# Nanobody variants against Cx9C motif-containing protein 4

The target is Cx9C motif-containing protein 4, a mitochondrial protein from Pezizomycotina whose family is named for paired cysteines spaced nine residues apart. The binder is a nanobody, with residues numbered sequentially along the chain. Every structure and every outcome here comes from a prediction model's view of the interface, not from a laboratory measurement.

Target: MALERDLQTDPPCHPRALTGITDCLTRNGFDEAKCTRYVDALYECCQAFYKKNGDEATTVSCPKASLLRLKMEQREKAKQ

Starting design: EVQLVESGGGLVQAGGSLRLSCVASGIIVSLRILAWYRQPPGNERDWVATITPTTAGYADSVKGRFTVSRDNAKNTLYLQMNSLEPEDTATYYCWDLLAGIWGQGTLVTVSS

The predicted pose of the binder on its target:
């Protein structure tokens, strides 16, 4: 599974942080608004990372677990 | 906790140069997607430049004059600004895309 594979990289979730978001930004003139789905995909990987490893774990690809939860909540509200 | 602290702003004459710094804590600068934005007096915040682990991009208004870079040992993002003009006057902000965090800003004033 692609998500499980992304959790096993060094650092974890690095392909989504590097490949997904960076490629989107490069293709879209660094317009962040056009790349929100890729940020959401990274946050999905980050959420899985903390579920598997605990909230005290770290990866440079992800915000801290508490900030991640806040950002995901804020992004869900913005979609309504 | 993630913190971004900008510095290096000041008063400079048109045609001059200035280097801004953004010192980061709670992240590793070389592995993040970081950007500079600026807010001219009385105006909205405009994108200036973005750096990723593999590439960098610039707004058309600053291409050829500004260069974004980083120093991994100091965990610091830089913006080298050359050939400054009065329209470059603004508060410059550092931005971490993944954390959604701004710095406090540093004021650049370019006099004619």
């Amino acid at each position: 599974m692609a998500l499980e594979r992304d959790l096993q990289t060094d650092p974890p979730c690095h392909p989504r942080a590097l490949t997904g978001i960076t490629d989107c930004l490069t293709r879209n003139g660094f317009d962040e608004a056009k790349c929100t789905r890729y940020v959401d995909a990274l946050y999905e990987c980050c959420q899985a990372f903390y579920k598997k490893n605990g909230d005290e774990a770290t990866t440079v690809s992800c915000p801290k677990a508490s900030l991640l939860r806040l950002k995901m909540e804020q992004r869900e509200k913005a979609k309504q | 906790e993630v913190q971004l602290v900008e510095s290096g702003g000041g008063l400079v004459q048109a045609g001059g140069s200035l280097r801004l710094s953004c010192v980061a804590s709670g992240i590793i600068v070389s592995l993040r997607i970081l950007a500079w934005y600026r807010q001219p007096p009385g105006n909205e915040r405009d994108w200036v430049a973005t750096i990723t682990p593999t590439t960098a991009g610039y707004a058309d208004s600053v291409k050829g004059r500004f260069t974004v870079s980083r120093d991994n040992a100091k965990n610091t993002l830089y913006l080298q600004m050359n050939s400054l003009e009065p329209e470059d006057t603004a508060t410059y902000y550092c931005w971490d895309l993944l954390a959604g965090i701004w710095g406090q800003g540093t004021l650049v004033t370019v006099s004619s």

In its modelled pose, the starting design lies across target helices and the loops beside them. In CDR1, Ile28 and Leu31 rest on the target's Val60, while Ile33 sits against Ile21 and Leu25. Framework residue Trp47 and CDR2 residues Thr50 and Thr55 surround the target's Phe30; nearby, Thr52 meets Thr22 and Pro53 meets Leu18. Tyr37 and Trp95 hydrogen-bond to the target's Glu32. In CDR3, Leu97 touches Ile21 and Glu32, Leu98 touches Leu42, and the backbones of Leu98 and Gly100 hydrogen-bond to Tyr43 and Lys71. This design is the first incumbent, and each variant below is compared with the incumbent of its moment.

1. The first substitution is leucine 31 to glutamate, in CDR1. In silico it performs about level with the starting design, which stays the incumbent. Leu31 rests on the target's Val60; Glu31 finds no lasting partner. Losing a greasy contact for a charge might be expected to hurt, so this contact probably contributes little.

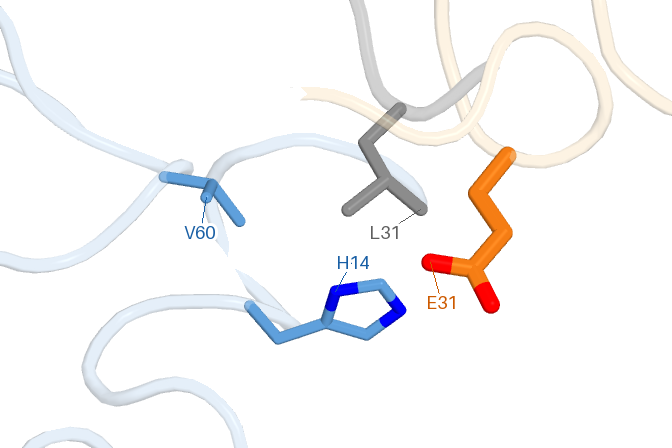
Leucine 31 to glutamate near the target's His14 and Val60, with the old side chain in gray, the new one in orange and target residues in blue. Dashes in these pictures mark polar contacts in a single prediction; the discussion ignores those that don't recur across predictions.

2. Leucine 31 to valine keeps the same CDR1 position hydrophobic but shortens the side chain. The modelled interaction is essentially unchanged, and the incumbent stays. Val31 still touches the target's Val60, as leucine does. Together with the glutamate result, this suggests that position 31 tolerates quite different side chains.

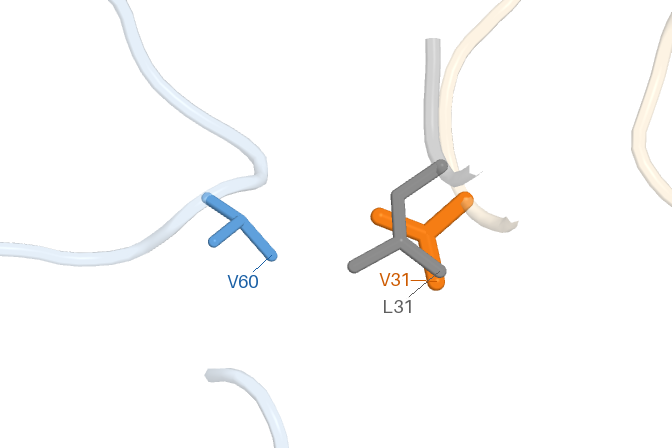
Leucine 31 to valine beside the target's Val60.

3. Threonine 55 to leucine places a larger, fully hydrophobic side chain in CDR2. It neither outperforms nor underperforms the incumbent in any clear way, so the starting design is kept. Thr55 touches the target's Phe30; Leu55 keeps that contact and adds Thr22. The extra contact brings no visible predicted gain.

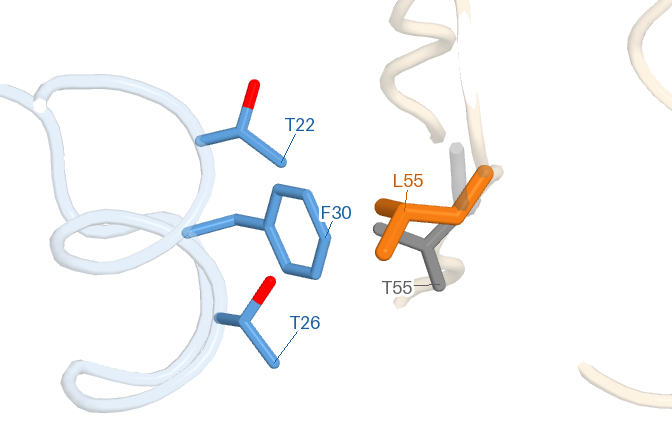
Threonine 55 to leucine near the target's Thr22, Thr26 and Phe30.

4. Threonine 50 to glutamate, also in CDR2, puts a negative charge where a small neutral side chain was. This variant underperforms in silico, and the incumbent stays. Thr50 sits against the target's Phe30, whereas the model cannot settle Glu50 into a reliable position. A likely reason is that a charged group is poorly suited to an aromatic neighbor.

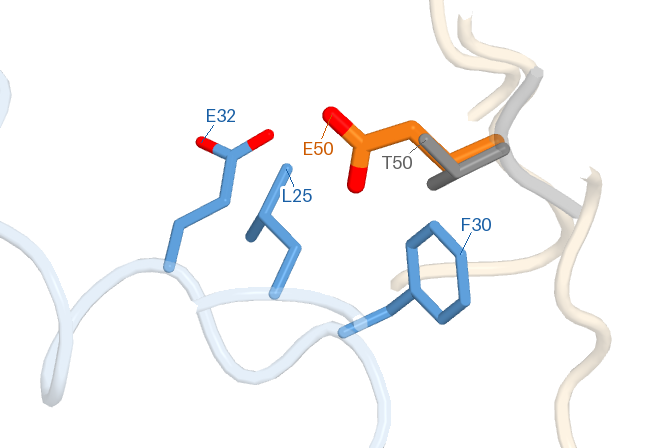
Threonine 50 to glutamate near the target's Leu25, Phe30 and Glu32.

5. Alanine 99 to phenylalanine adds a large aromatic ring in CDR3. The modelled interaction gets stronger, and this variant becomes the incumbent. Ala99 comes only marginally close to the target's Leu67 and Lys71, while Phe99 lies against Ser61, Cys62 and Pro63. Elsewhere, Leu98 gains contact with Ile21 and Val39, and Leu31 lets go of Val60. The ring's greater hydrophobic surface probably accounts for much of the gain.

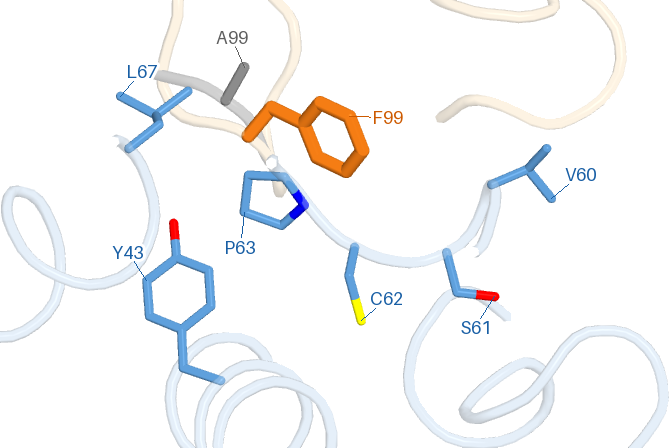
Alanine 99 to phenylalanine near the target's Tyr43, Val60, Ser61, Cys62, Pro63 and Leu67.

6. Arginine 32 to histidine exchanges a long, charged CDR1 side chain for a smaller ring. It outperforms the incumbent in silico and takes its place, carrying Phe99 along. Both side chains hydrogen-bond to the backbone of the target's Val60, and Leu98 loses its contacts with Ile21 and Val39. The listed contacts therefore do not explain the improvement.

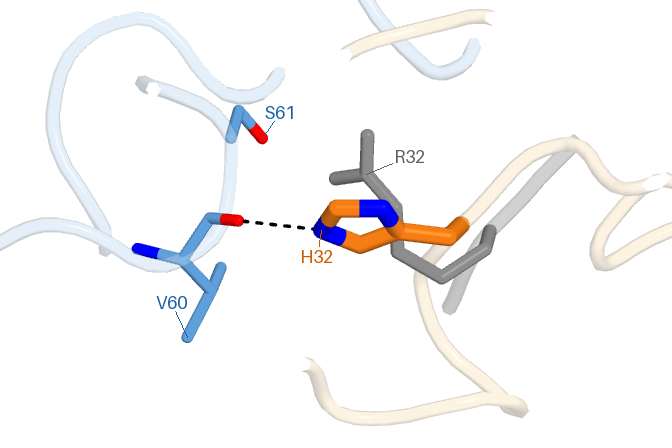
Arginine 32 to histidine near the target's Val60 and Ser61.

7. Two substitutions come together here: threonine 55 to valine in CDR2 and leucine 98 to asparagine in CDR3. The pair is expected to help, and the double variant becomes the incumbent. Val55 keeps threonine's contact with the target's Phe30. Leu98 touches Ala17 and Leu42; Asn98 instead hydrogen-bonds through its side chain to the backbone of Ala17, while the backbone bond from position 98 to Tyr43 remains. Leu97 gains Val39, and His32 loses its bond to Val60. The new polar bond is a plausible source of the gain, but this variant alone cannot divide the credit.

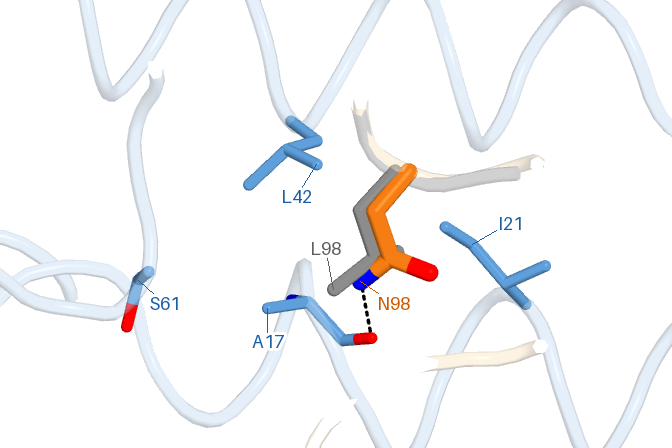
Leucine 98 to asparagine near the target's Ala17, Ile21, Leu42 and Ser61.

8. Valine 55 to leucine enlarges the CDR2 side chain just introduced. The predicted result is a near tie, and the incumbent keeps Val55. Both side chains touch the target's Phe30, and no other contact changes. Once this aromatic neighbor is covered, extra hydrophobic bulk seems to add little.

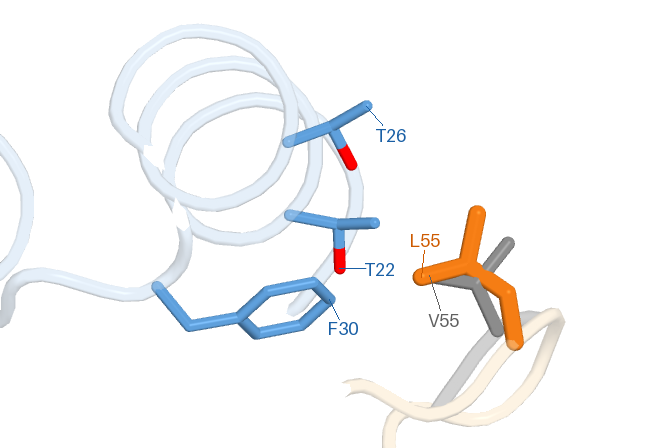
Valine 55 to leucine near the target's Thr22, Thr26 and Phe30.

9. Tryptophan 95 to serine removes a large aromatic side chain from CDR3. The modelled interaction gets weaker, so the substitution is not carried forward. Trp95 hydrogen-bonds to the target's Glu32; Ser95 makes no lasting contact. The binder's Tyr37 moves into closer contact with Glu32, but that evidently does not compensate. Loss of the hydrogen bond is the likeliest cause.

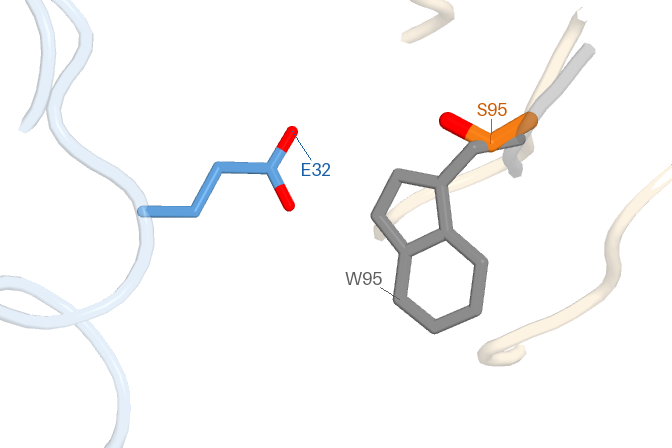
Tryptophan 95 to serine near the target's Glu32.

10. Isoleucine 28 to arginine in CDR1 is combined with valine 55 to threonine in CDR2. The pair leaves the predicted interaction about where it was, and the incumbent stays. Ile28 rests on the target's Val60, a contact that nearly vanishes with Arg28. Thr55 still touches Phe30, as Val55 does. No net effect is visible, though small opposing effects could be hidden in a pair.

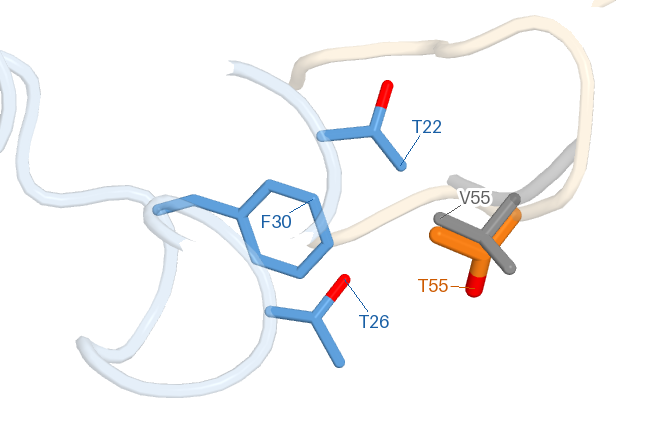
Valine 55 to threonine near the target's Thr22, Thr26 and Phe30.

11. Threonine 50 to serine makes a small CDR2 side chain slightly smaller. In silico it matches the incumbent, which is retained. Ser50 touches the target's Phe30 just as Thr50 does. Set beside the glutamate variant, this suggests that a small, uncharged side chain suits the position, and that threonine's extra methyl group matters little.

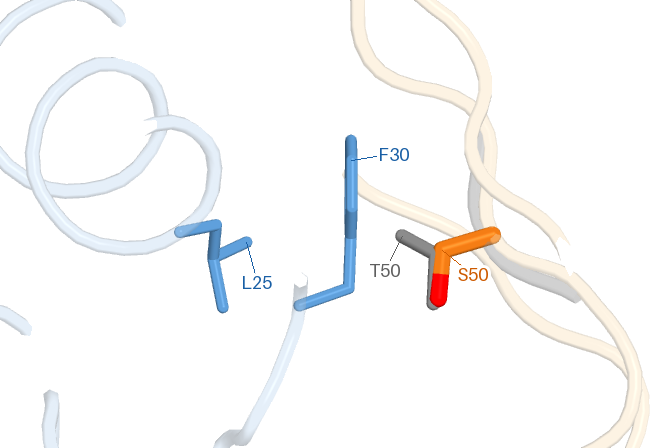
Threonine 50 to serine near the target's Leu25 and Phe30.

12. Threonine 52 to valine replaces a polar CDR2 side chain with a hydrophobic one of similar size. The outcome is again about even, with no change of incumbent. Thr52 touches the target's Thr22; Val52 keeps that contact and reaches Phe30, but Val55 then loses Phe30. One contact appears to be traded for another, which would fit the flat result.

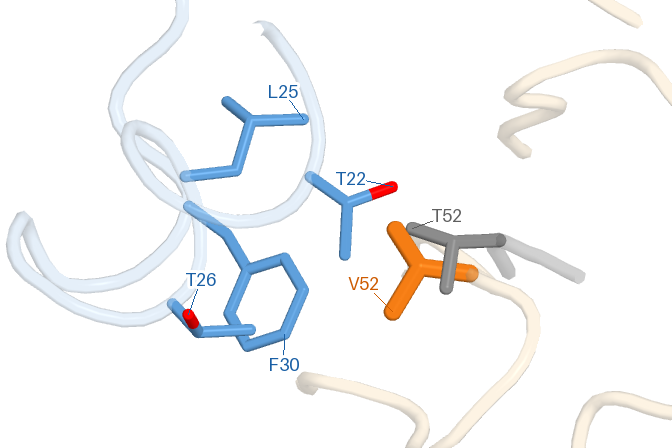
Threonine 52 to valine near the target's Thr22, Leu25, Thr26 and Phe30.

13. Alanine 56 to leucine lengthens a side chain at the edge of CDR2. No meaningful difference is predicted, and Ala56 stays in the incumbent. Before and after, the residue makes only a marginal approach to the target's Phe30. Added hydrophobic surface is unlikely to help where it does not meet the target.

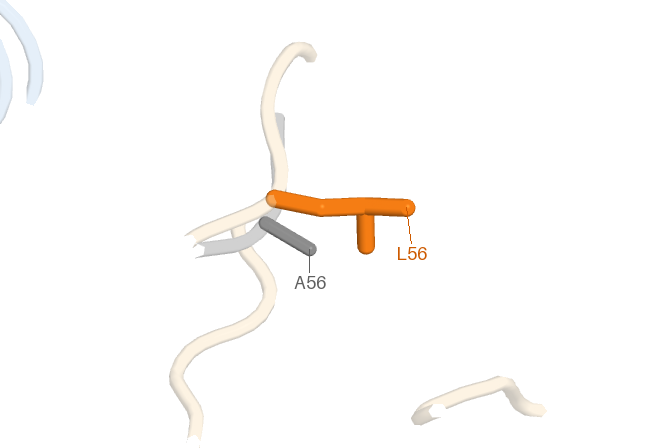
Alanine 56 to leucine, with no target residue close enough to be drawn.

14. Phenylalanine 99 to serine swaps the CDR3 aromatic ring for a small polar group. The variant underperforms by a wide margin, and the incumbent keeps Phe99. The ring's contacts with the target's Ser61, Cys62 and Pro63 give way to faint proximity to Tyr43, Pro63, Leu67 and Lys71. His32 regains its bond to Val60 and Leu97 touches Ile21, while Trp95 exchanges its hydrogen bond to Glu32 for packing. Loss of the ring's hydrophobic surface is the probable main cause.

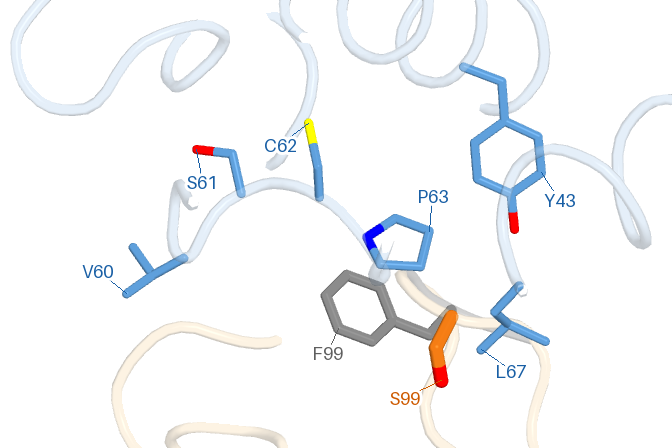
Phenylalanine 99 to serine near the target's Tyr43, Val60, Ser61, Cys62, Pro63 and Leu67.

15. Isoleucine 33 to histidine brings a polar ring into a largely hydrophobic part of CDR1's contact area. It is expected to help, and it becomes the incumbent. Ile33 touches the target's Ile21 and Leu25. His33 keeps both, adds Leu18 and Thr22, and hydrogen-bonds to Thr22's side chain and backbone; Leu97 also gains Leu25. Histidine probably succeeds by adding polar bonds without giving up the packing.

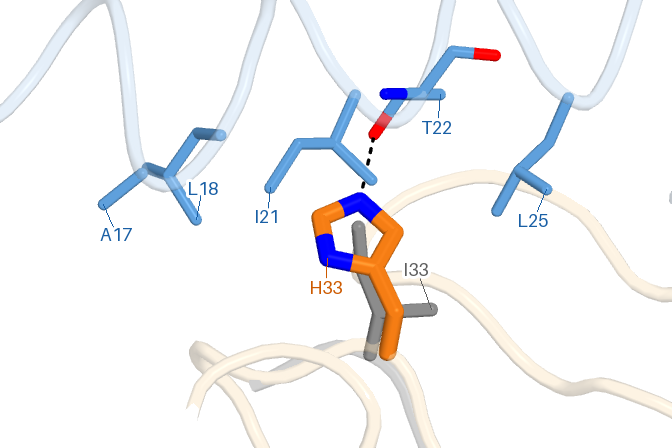
Isoleucine 33 to histidine near the target's Ala17, Leu18, Ile21, Thr22 and Leu25.

16. Asparagine 98 to methionine returns a hydrophobic side chain to this CDR3 position. The modelled interaction becomes far weaker, and the incumbent stands. Asn98's side chain hydrogen-bonds to the backbone of the target's Ala17; Met98 packs on Ala17 and Leu42 instead. The backbone bond to Tyr43 survives, but Ile28 loses Val60 and His33 loses Leu18. The missing side-chain bond is a likely contributor.

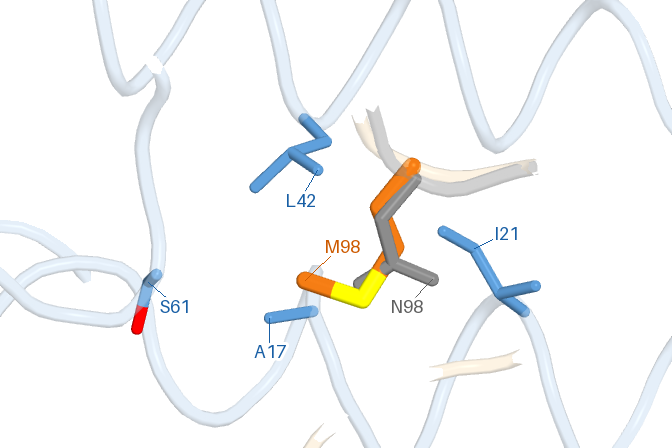
Asparagine 98 to methionine near the target's Ala17, Ile21, Leu42 and Ser61.

The overall best is therefore the variant with His32, His33, Val55, Asn98 and Phe99, which is predicted to be far better than the starting design.

Final design: EVQLVESGGGLVQAGGSLRLSCVASGIIVSLHHLAWYRQPPGNERDWVATITPTVAGYADSVKGRFTVSRDNAKNTLYLQMNSLEPEDTATYYCWDLNFGIWGQGTLVTVSS

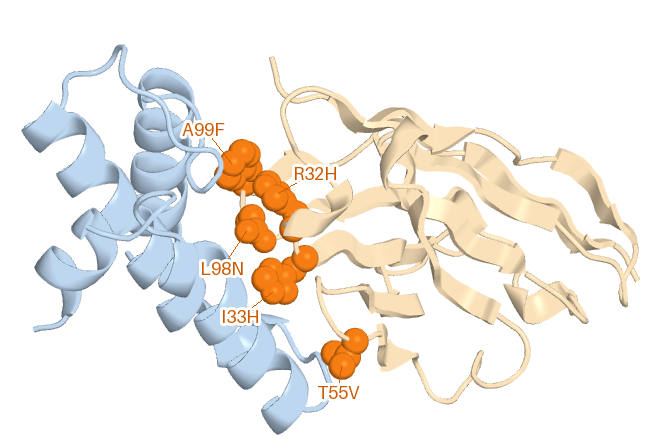
The whole final complex, with the target in pale blue, the binder in pale orange and the side chains that differ from the start as orange spheres.

What this target wants from a binder, as far as the predictions go, is a CDR3 that combines hydrophobic reach with well-placed polar groups. Position 99 favors a large aromatic side chain against Ser61, Cys62 and Pro63; alanine and serine both do worse. Position 98 favors asparagine, bonded to the backbone of Ala17, over methionine. Its advantage over leucine is less certain, because that change came with another at position 55. Trp95 is worth keeping for its hydrogen bond to Glu32. In CDR1, position 33 favors histidine, which can both pack against the helix and hydrogen-bond to Thr22. Histidine also beats arginine at position 32, for reasons the contacts leave open.

Around Phe30, the predictions favor a small, uncharged residue at position 50 and advise against glutamate there. Position 55 accepts threonine, valine or leucine with little apparent difference. Positions 31, 52 and 56 also look tolerant of the changes tried, so they offer little predicted gain. The broader lesson is to avoid stripping away the CDR3 anchors, and not to assume that more hydrophobic bulk means a stronger predicted interaction.